User: The target is a putative DNA alkylation repair enzyme: MTTAASVQKDLAAFARLNRVSDYLRFFKAGPGEYGEGDEFIGVRVPDSREVAKAHKDLPLSEIQKLLDSKIHEERFVGLAILIYRFKKAQHPKSLDLQVQKEIFDFYMKNLYSQRVNNWDLIDSTAPYLGYYLLGRPGTTKLLDQLAASESLWERRAAVMFTFAFIREFELDDTLRLCKKLLNDPHDLMHKACGWMLRELGKQDLGALREFLAANVGRMPRTMLRYAIEKMSERERKEWLKR

The starting minibinder is: MEDYEDAFHEYFEMEDEFDDFLEEAEDYLQDIAELLASGVITLEEFLSRYEEVEDAVEEASEAYEESLREFDKMI

Predicted structure:
Amino acid sequence: MTTAASVQKDLAAFARLNRVSDYLRFFKAGPGEYGEGDEFIGVRVPDSREVAKAHKDLPLSEIQKLLDSKIHEERFVGLAILIYRFKKAQHPKSLDLQVQKEIFDFYMKNLYSQRVNNWDLIDSTAPYLGYYLLGRPGTTKLLDQLAASESLWERRAAVMFTFAFIREFELDDTLRLCKKLLNDPHDLMHKACGWMLRELGKQDLGALREFLAANVGRMPRTMLRYAIEKMSERERKEWLKR
Amino acid sequence: MEDYEDAFHEYFEMEDEFDDFLEEAEDYLQDIAELLASGVITLEEFLSRYEEVEDAVEEASEAYEESLREFDKMI
């Protein structure tokens, strides 16, 4: 039986302490930065994912111990295991709605308690978990509450949940949230919204152009640059002039 | 910073796509094994489809390994 301790042991075998300073920079864990106080042991993402694959049966009570860790890579692995199990519960040959609900509720508890607290932790989870929300009563209210949160990570999760909706051609929540977040002060919100608008444009370029036409004068530069990245060079230059 | 974020997302997407592909390949191999066992396809048909899957897995594996090498250059 796998335990949080066995995961921690496997991760420690991959530790590369000479990488810790790079991770502090990449995840902005210095004083006054959005990741302040986070700790790293220098495990590469591919190695963390291999550890997660070896421990897919880790029970939620043991995953909680990983999510309670100050060590970023331990939280990353705990979340990766959670997502592997969520994806299995969504797969048609192993469909399990009760497991999906249990995993989603567990994730939200940890999001609200600041265990999911950097961009990589959100970006590797919310895009999959958004499929649980698709078409469910109460989703609009939940997303609006998250987007209005004082927590940067709750706001980013709200936007990143809509990635699943975009892939299923449901665009309204992305457009609504990105409009609400035009004045968000944080660069990571500009990037997340811009990224989702870019993905929305892949599905419906006309909808993206309409959003831009209505909002370009108020859009943060980073959000605009991200949103139009897949447009032709000519069209990108036209939008950037505005 | 943006370079690492972009590299993370590119690698993560490639790794996720590769894992999904491997799962689909395993499902397909199970399906055609059942078709063989029930007599719906011949052994020759089974072996031909099996070889096609092996070739596809090798191609996907090479793409994943290239993505891993590109990600490793960023750190």
């Amino acid at each position: 039986m796998t335990t949080a301790a066995s995961v921690q042991k496997d991760l420690a075998a991959f530790a590369r302490l000479n990488r810790v300073s790079d991770y502090l920079r990449f995840f902005k864990a210095g004083p006054g930065e959005y990741g302040e106080g986070d700790e790293f042991i220098g495990v590469r993402v591919p190695d963390s994912r291999e550890v997660a694959k070896a421990h897919k049966d880790l029970p939620l009570s043991e995953i909680q111990k990983l999510l309670d860790s100050k060590i970023h890579e331990e939280r990353f692995v705990g979340l990766a295991i959670l997502i592997y199990r969520f994806k299995k519960a969504q797969h048609p040959k192993s469909l399990d709605l009760q497991v999906q609900k249990e995993i989603f509720d567990f994730y939200m508890k940890n999001l609200y308690s600041q265990r999911v607290n950097n961009w990589d932790l959100i970006d590797s989870t919310a895009p999959y978990l958004g499929y649980y929300l698709l078409g469910r009563p109460g989703t609009t209210k939940l997303l609006d509450q998250l987007a209005a949160s004082e927590s940067l990570w709750e706001r980013r999760a709200a936007v990143m949940f809509t990635f699943a909706f975009i892939r299923e051609f449901e665009l309204d929540d992305t457009l609504r949230l990105c409009k609400k977040l035009l004045n968000d002060p944080h660069d990571l919100m500009h990037k997340a919204c811009g990224w989702m608008l870019r993905e929305l444009g892949k599905q419906d370029l006309g909808a993206l152009r309409e959003f831009l036409a209505a909002n370009v004068g108020r859009m943060p530069r980073t959000m605009l640059r991200y949103a139009i990245e897949k447009m032709s060079e000519r069209e990108r230059k036209e939008w950037l002039k505005r | 910073m943006e370079d690492y974020e972009d590299a993370f997302h590119e690698y993560f997407e490639m790794e996720d796509e590769f894992d999904d592909f491997l799962e689909e390949a395993e499902d397909y191999l199970q399906d055609i094994a059942e078709l063989l066992a029930s007599g719906v396809i011949t052994l020759e048909e089974f072996l031909s489809r099996y070889e096609e899957v092996e070739d596809a897995v090798e191609e996907a594996s090479e793409a994943y390994e290239e993505s891993l090498r590109e990600f490793d250059k960023m750190i």

Advisor: Every structure and outcome here comes from computational prediction, with nothing measured in a lab.

User: Is predicted binding gained or reduced with the binder mutations E15W and D31Q?

Advisor: Reduced, so the starting design remains the running best. W15 still rests against target R49 but loses glutamate's salt bridges to R49 and K53, while Q31 gives up the bridge to target K93. Losing these charge pairs may explain the drop.

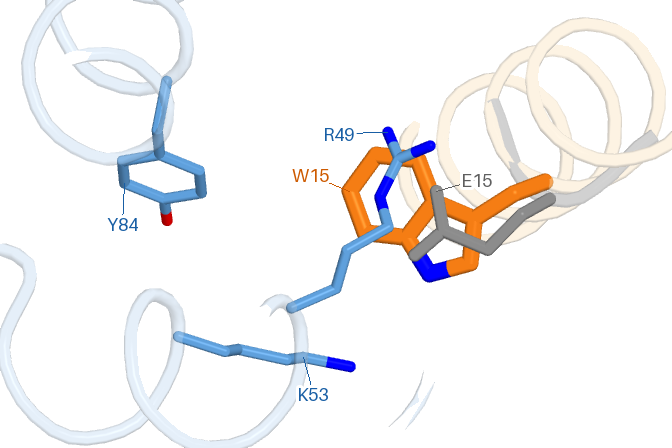
E15W beside target R49, K53 and Y84, with the old side chain gray, the new one orange and target residues blue. Here and below, any dashes link polar atoms that lie close in one sampled model; a bond that most other predictions lack is treated as absent in the text.

User: Is the Y4W, E23A variant a stronger or weaker binder than the running best?

Advisor: Weaker in the prediction. W4 meets the same target aromatics as tyrosine, F26, F27 and W119, and A23 loses only a glancing contact with target H91. Elsewhere, binder H9 and F71 lose target W119 and V45, respectively, so the larger ring may disturb neighboring packing.

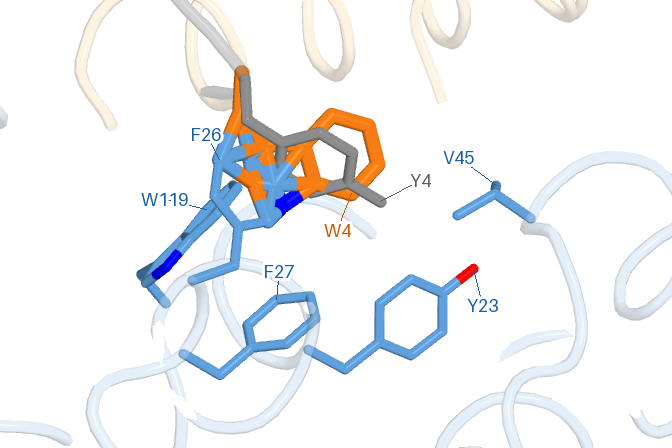
Y4W among target Y23, F26, F27, V45 and W119.

User: Assess whether D19N with F71R damages binding to the target.

Advisor: It doesn't; predicted binding is stable, and the running best stays. N19 loses the salt bridge to target K53, and R71 leaves target V45 and P46. New contacts from binder Y11 to target R49 and binder F12 to target F76 may compensate.

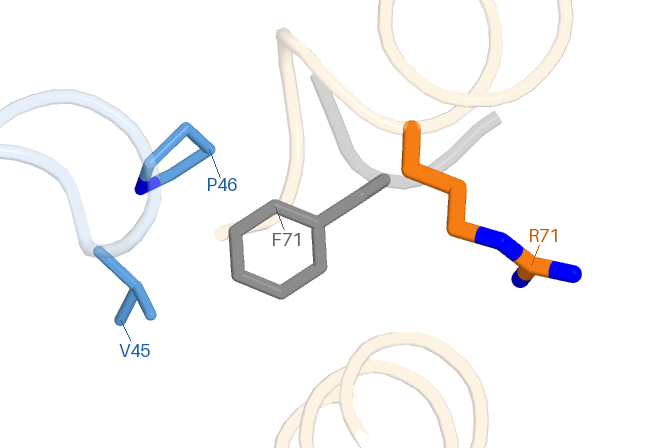
F71R near target V45 and P46.

User: Is binding gained or reduced with F8G and L68A?

Advisor: Greatly reduced, as modelled. Binder F8, on the first helix, nestles among target V45, F76, W119 and D120. Glycine only grazes W119, and the binder shifts position. Since A68 still reaches target P46, the missing ring is the likelier cause, though this round doesn't isolate it.

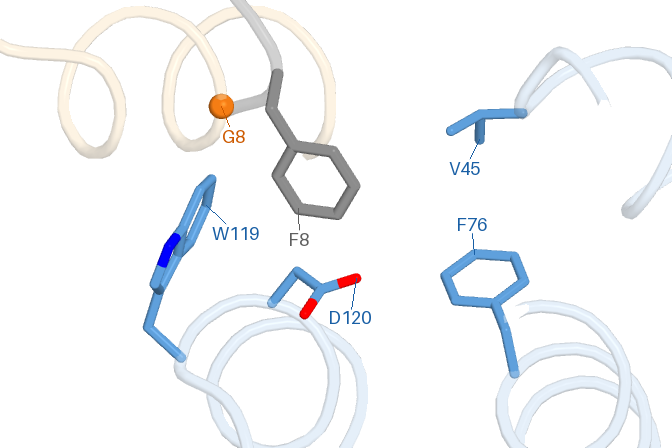
F8G among target V45, F76, W119 and D120.

User: Is the Y4I, D20E variant stronger or weaker than the running best?

Advisor: It is predicted to be weaker. I4 keeps target F26 and W119 but loses F27, perhaps because it lacks the ring's reach. E20 retains its negative charge, yet no longer pairs with target K87.

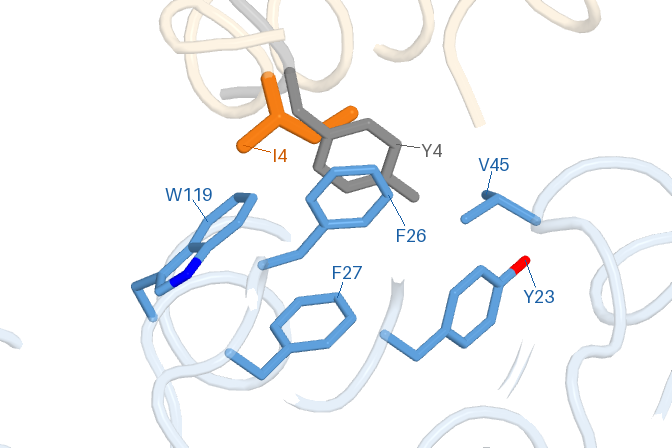
Y4I beside target F26, F27 and W119.

User: Assess whether E17K with D27L damages binding.

Advisor: It doesn't; predicted binding improves, and this becomes the running best. L27 stays against target K93 and drops aspartate's hydrogen bond to target H91, which binder E24 now engages. Position 17 has no lasting target contact before or after. Both mutations make a very acidic binder less negative, but their contributions can't be separated.

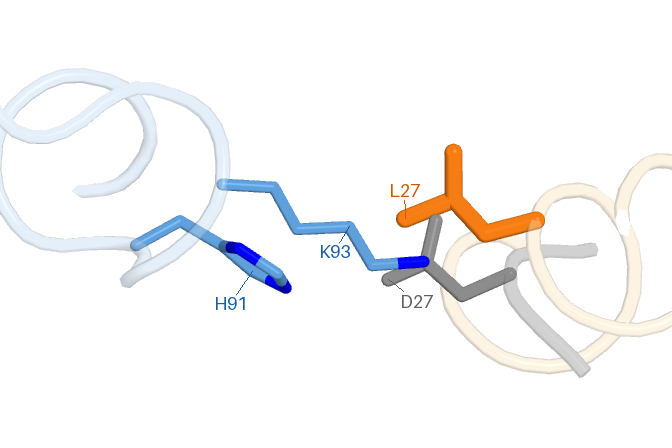
D27L beside target H91 and K93.

User: Is binding gained or reduced with Y4D and H9D?

Advisor: Reduced, according to the prediction. D4 keeps only F26 of the target's aromatic cluster. Binder H9 hydrogen-bonds to target D123, whereas D9 puts a negative charge beside that acid. Lost packing and repulsion plausibly both contribute.

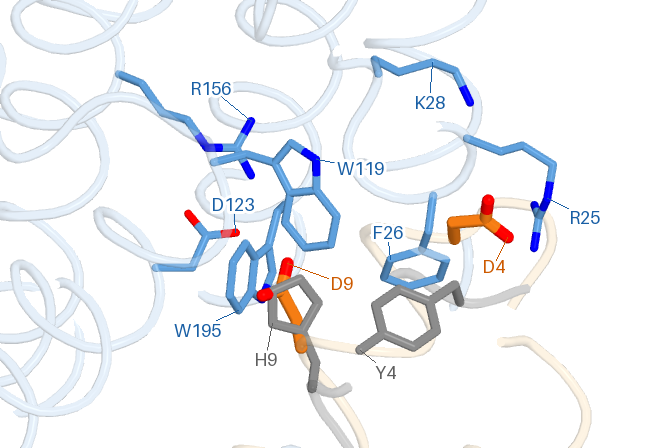
H9D and Y4D with target F26, W119, D123 and W195.

User: Is the Y11D, F12L variant stronger or weaker than the running best?

Advisor: Weaker, as computed. D11 gains a salt bridge to target R49 but abandons the tyrosine's packing against target V45 and P46. L12 still touches target S124 and Y128, but not R49. The new charge pair apparently can't make up for the two rings and the polar contacts lost farther along the helix.

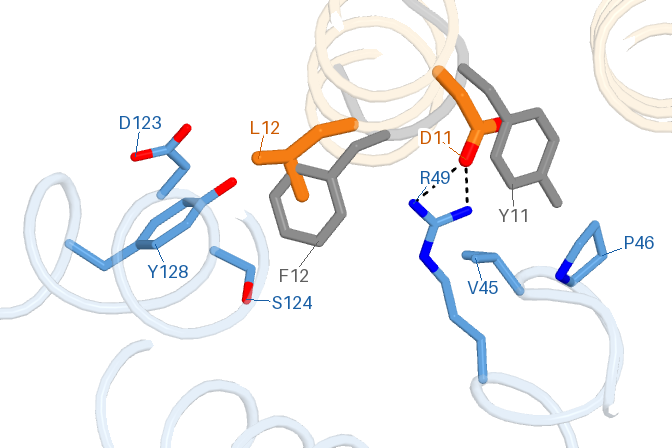
F12L and Y11D with target V45, P46, R49, S124 and Y128.

User: Assess whether Y4R with L68Y damages binding.

Advisor: It does; predicted binding suffers. R4 hydrogen-bonds to the backbone of target F26, but loses F27 and sits near the target's positive K28. Y68 adds contact with target R44. The binder also shifts, pulling its F8 off target V45 and F76, which may outweigh the additions.

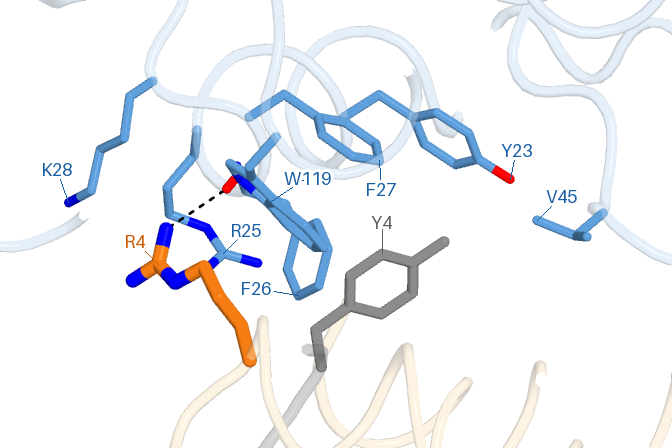
Y4R near target F26, F27, K28 and W119.

User: Is binding gained or reduced with F8M and L27A?

Advisor: Predicted binding is sharply reduced. M8 holds target V45 and W119 but loses F76 and D120, while A27 still touches target K93. Together with the glycine round, this suggests that position 8 needs a broad ring that a flexible hydrophobic chain can't replace.

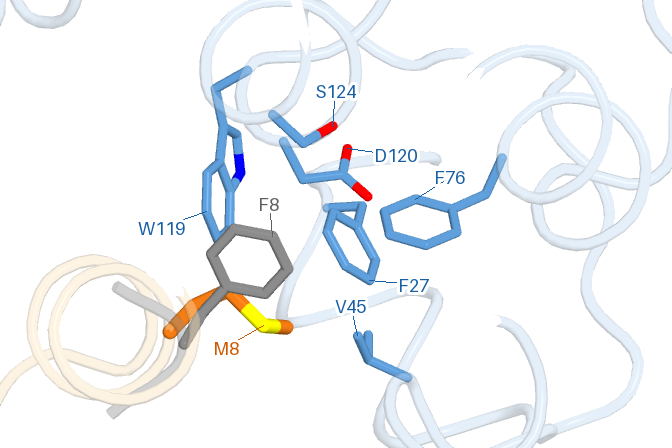
F8M among target V45, F76, W119 and D120.

User: Is the H9F, E24R variant stronger or weaker than the running best?

Advisor: Far weaker in the prediction. Phenylalanine can't supply histidine's hydrogen bond to target D123, and R24 reverses the charge of a residue that bonds to target H91. Either could matter, but the binder can't be placed reliably, so its new contacts are unknown.

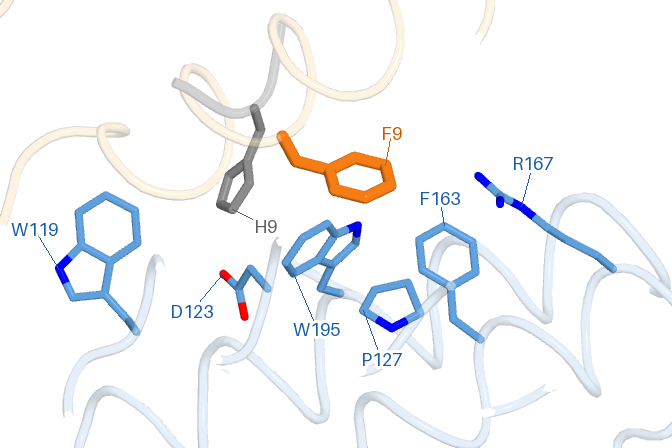
H9F near target W119, D123 and W195.

User: Assess whether E2K with E15A damages binding.

Advisor: It doesn't; modelled binding improves, and both mutations join the running best. K2 loses the salt bridge to target K191, and A15 loses those to target R49 and K53. However, A15 stays against R49 with a backbone hydrogen bond, while binder D19 gains a bridge to R49 and a hydrogen bond to target Y84. The small alanine may make room for this rearrangement.

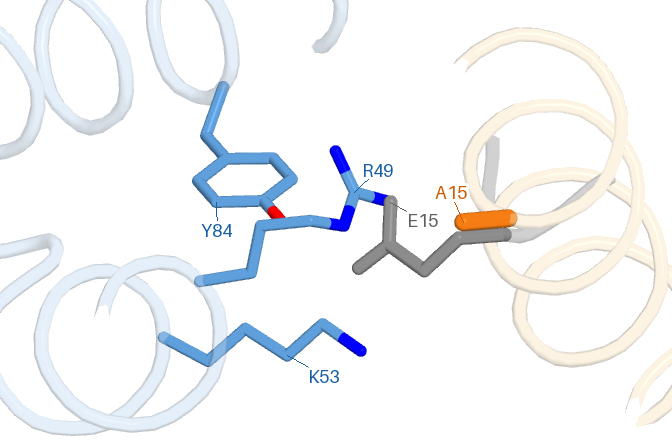
E15A beside target R49, K53 and Y84.

User: Is binding gained or reduced with E5I and A15V?

Advisor: It is predicted to fall steeply. I5 still lies against target W119 but can't form glutamate's bridge to target K191. V15 keeps target R49, while binder F8, H9 and F71 each lose a packing partner. Both new side chains branch near the backbone, which helices tolerate poorly, so altered helix fit may contribute.

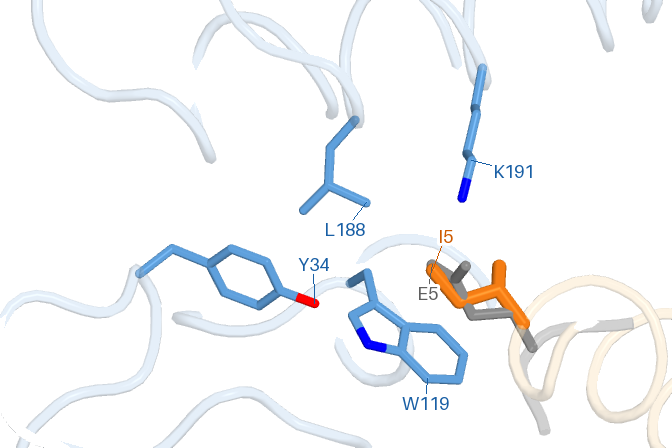
E5I near target Y34, W119, L188 and K191.

User: Is the F12Y, L27I variant stronger or weaker than the running best?

Advisor: Neither; it is predicted to be about on par and isn't kept. Y12 trades target Y128 for V45, F76 and a hydrogen bond to R49. I27 touches target K93 as well as H91. The extra contacts bring no clear benefit.

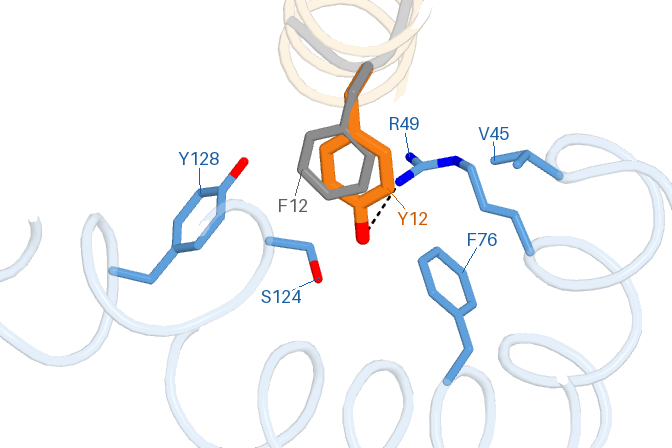
F12Y among target V45, R49, F76, S124 and Y128.

User: Assess whether M74Q with I75V damages binding.

Advisor: It doesn't; computed binding holds steady, leaving the running best in place. Q74 loses a faint contact with target F26, and V75 only brushes target R19, where isoleucine has packing and a backbone hydrogen bond. The binder's tail seems to contribute little.

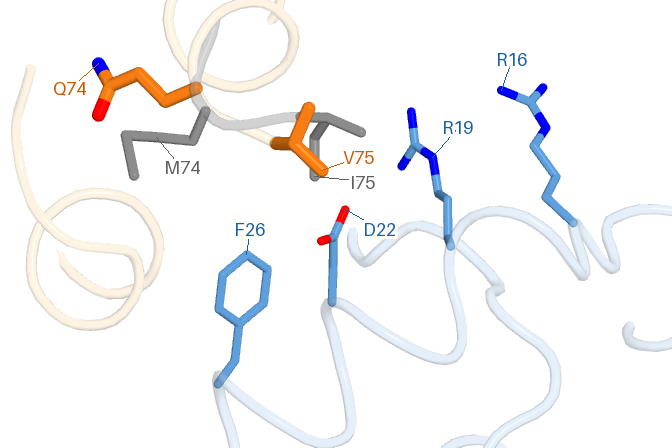
I75V and M74Q near target R16, R19, D22 and F26.

User: Is binding gained or reduced with D6E and D72Q?

Advisor: Neither; predicted binding is essentially unchanged, and the mutations aren't carried forward. E6 loses a marginal contact with target Y226, and Q72 gives up the salt bridge to target R44, which appears dispensable here.

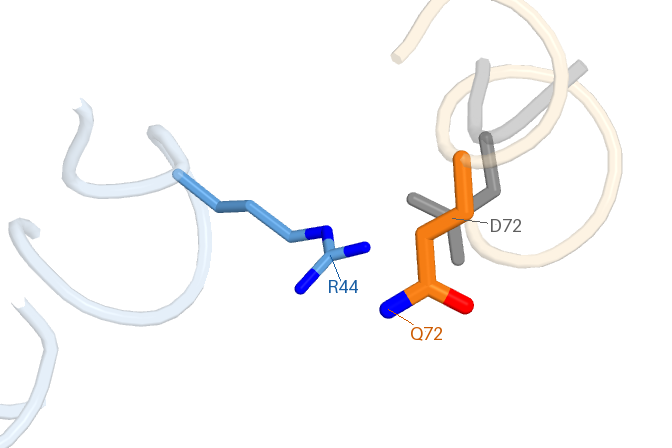
D72Q beside target R44.

User: Which design is best overall, and what does this target want from a binder?

Advisor: The best predicted binder carries E2K, E15A, E17K and D27L: MKDYEDAFHEYFEMADKFDDFLEEAELYLQDIAELLASGVITLEEFLSRYEEVEDAVEEASEAYEESLREFDKMI

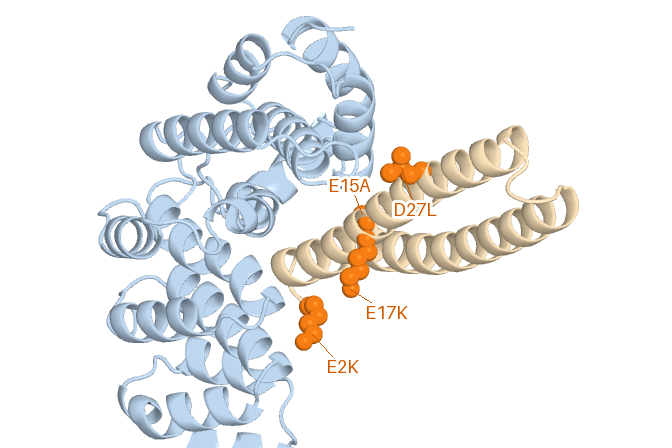
The final complex, with the target pale blue, the binder pale orange and side chains that differ from the start as orange spheres.

Every round pairs two mutations, so preferences at single positions are inferences. The predictions favor an interface carried by the binder's first helix: Y4 against target F26, F27 and W119, F8 among target V45, F76 and W119, and H9 hydrogen-bonded to target D123. They also favor keeping binder E5 paired with target K191, and rings at binder positions 11 and 12, with either phenylalanine or tyrosine at 12.

Farther along, the favored design has a small alanine at 15, an aliphatic residue at 27, and acids at 16, 19, 20 and 31 facing target R49, K53, K87 and K93. Binder positions 71, 72, 74 and 75 appear more tolerant.

The predictions argue against replacing binder Y4, removing the ring at 8, putting an acid or a nonpolar ring at 9, or using tryptophan or valine at 15. They appear to reward a well-seated aromatic core more consistently than additional salt bridges.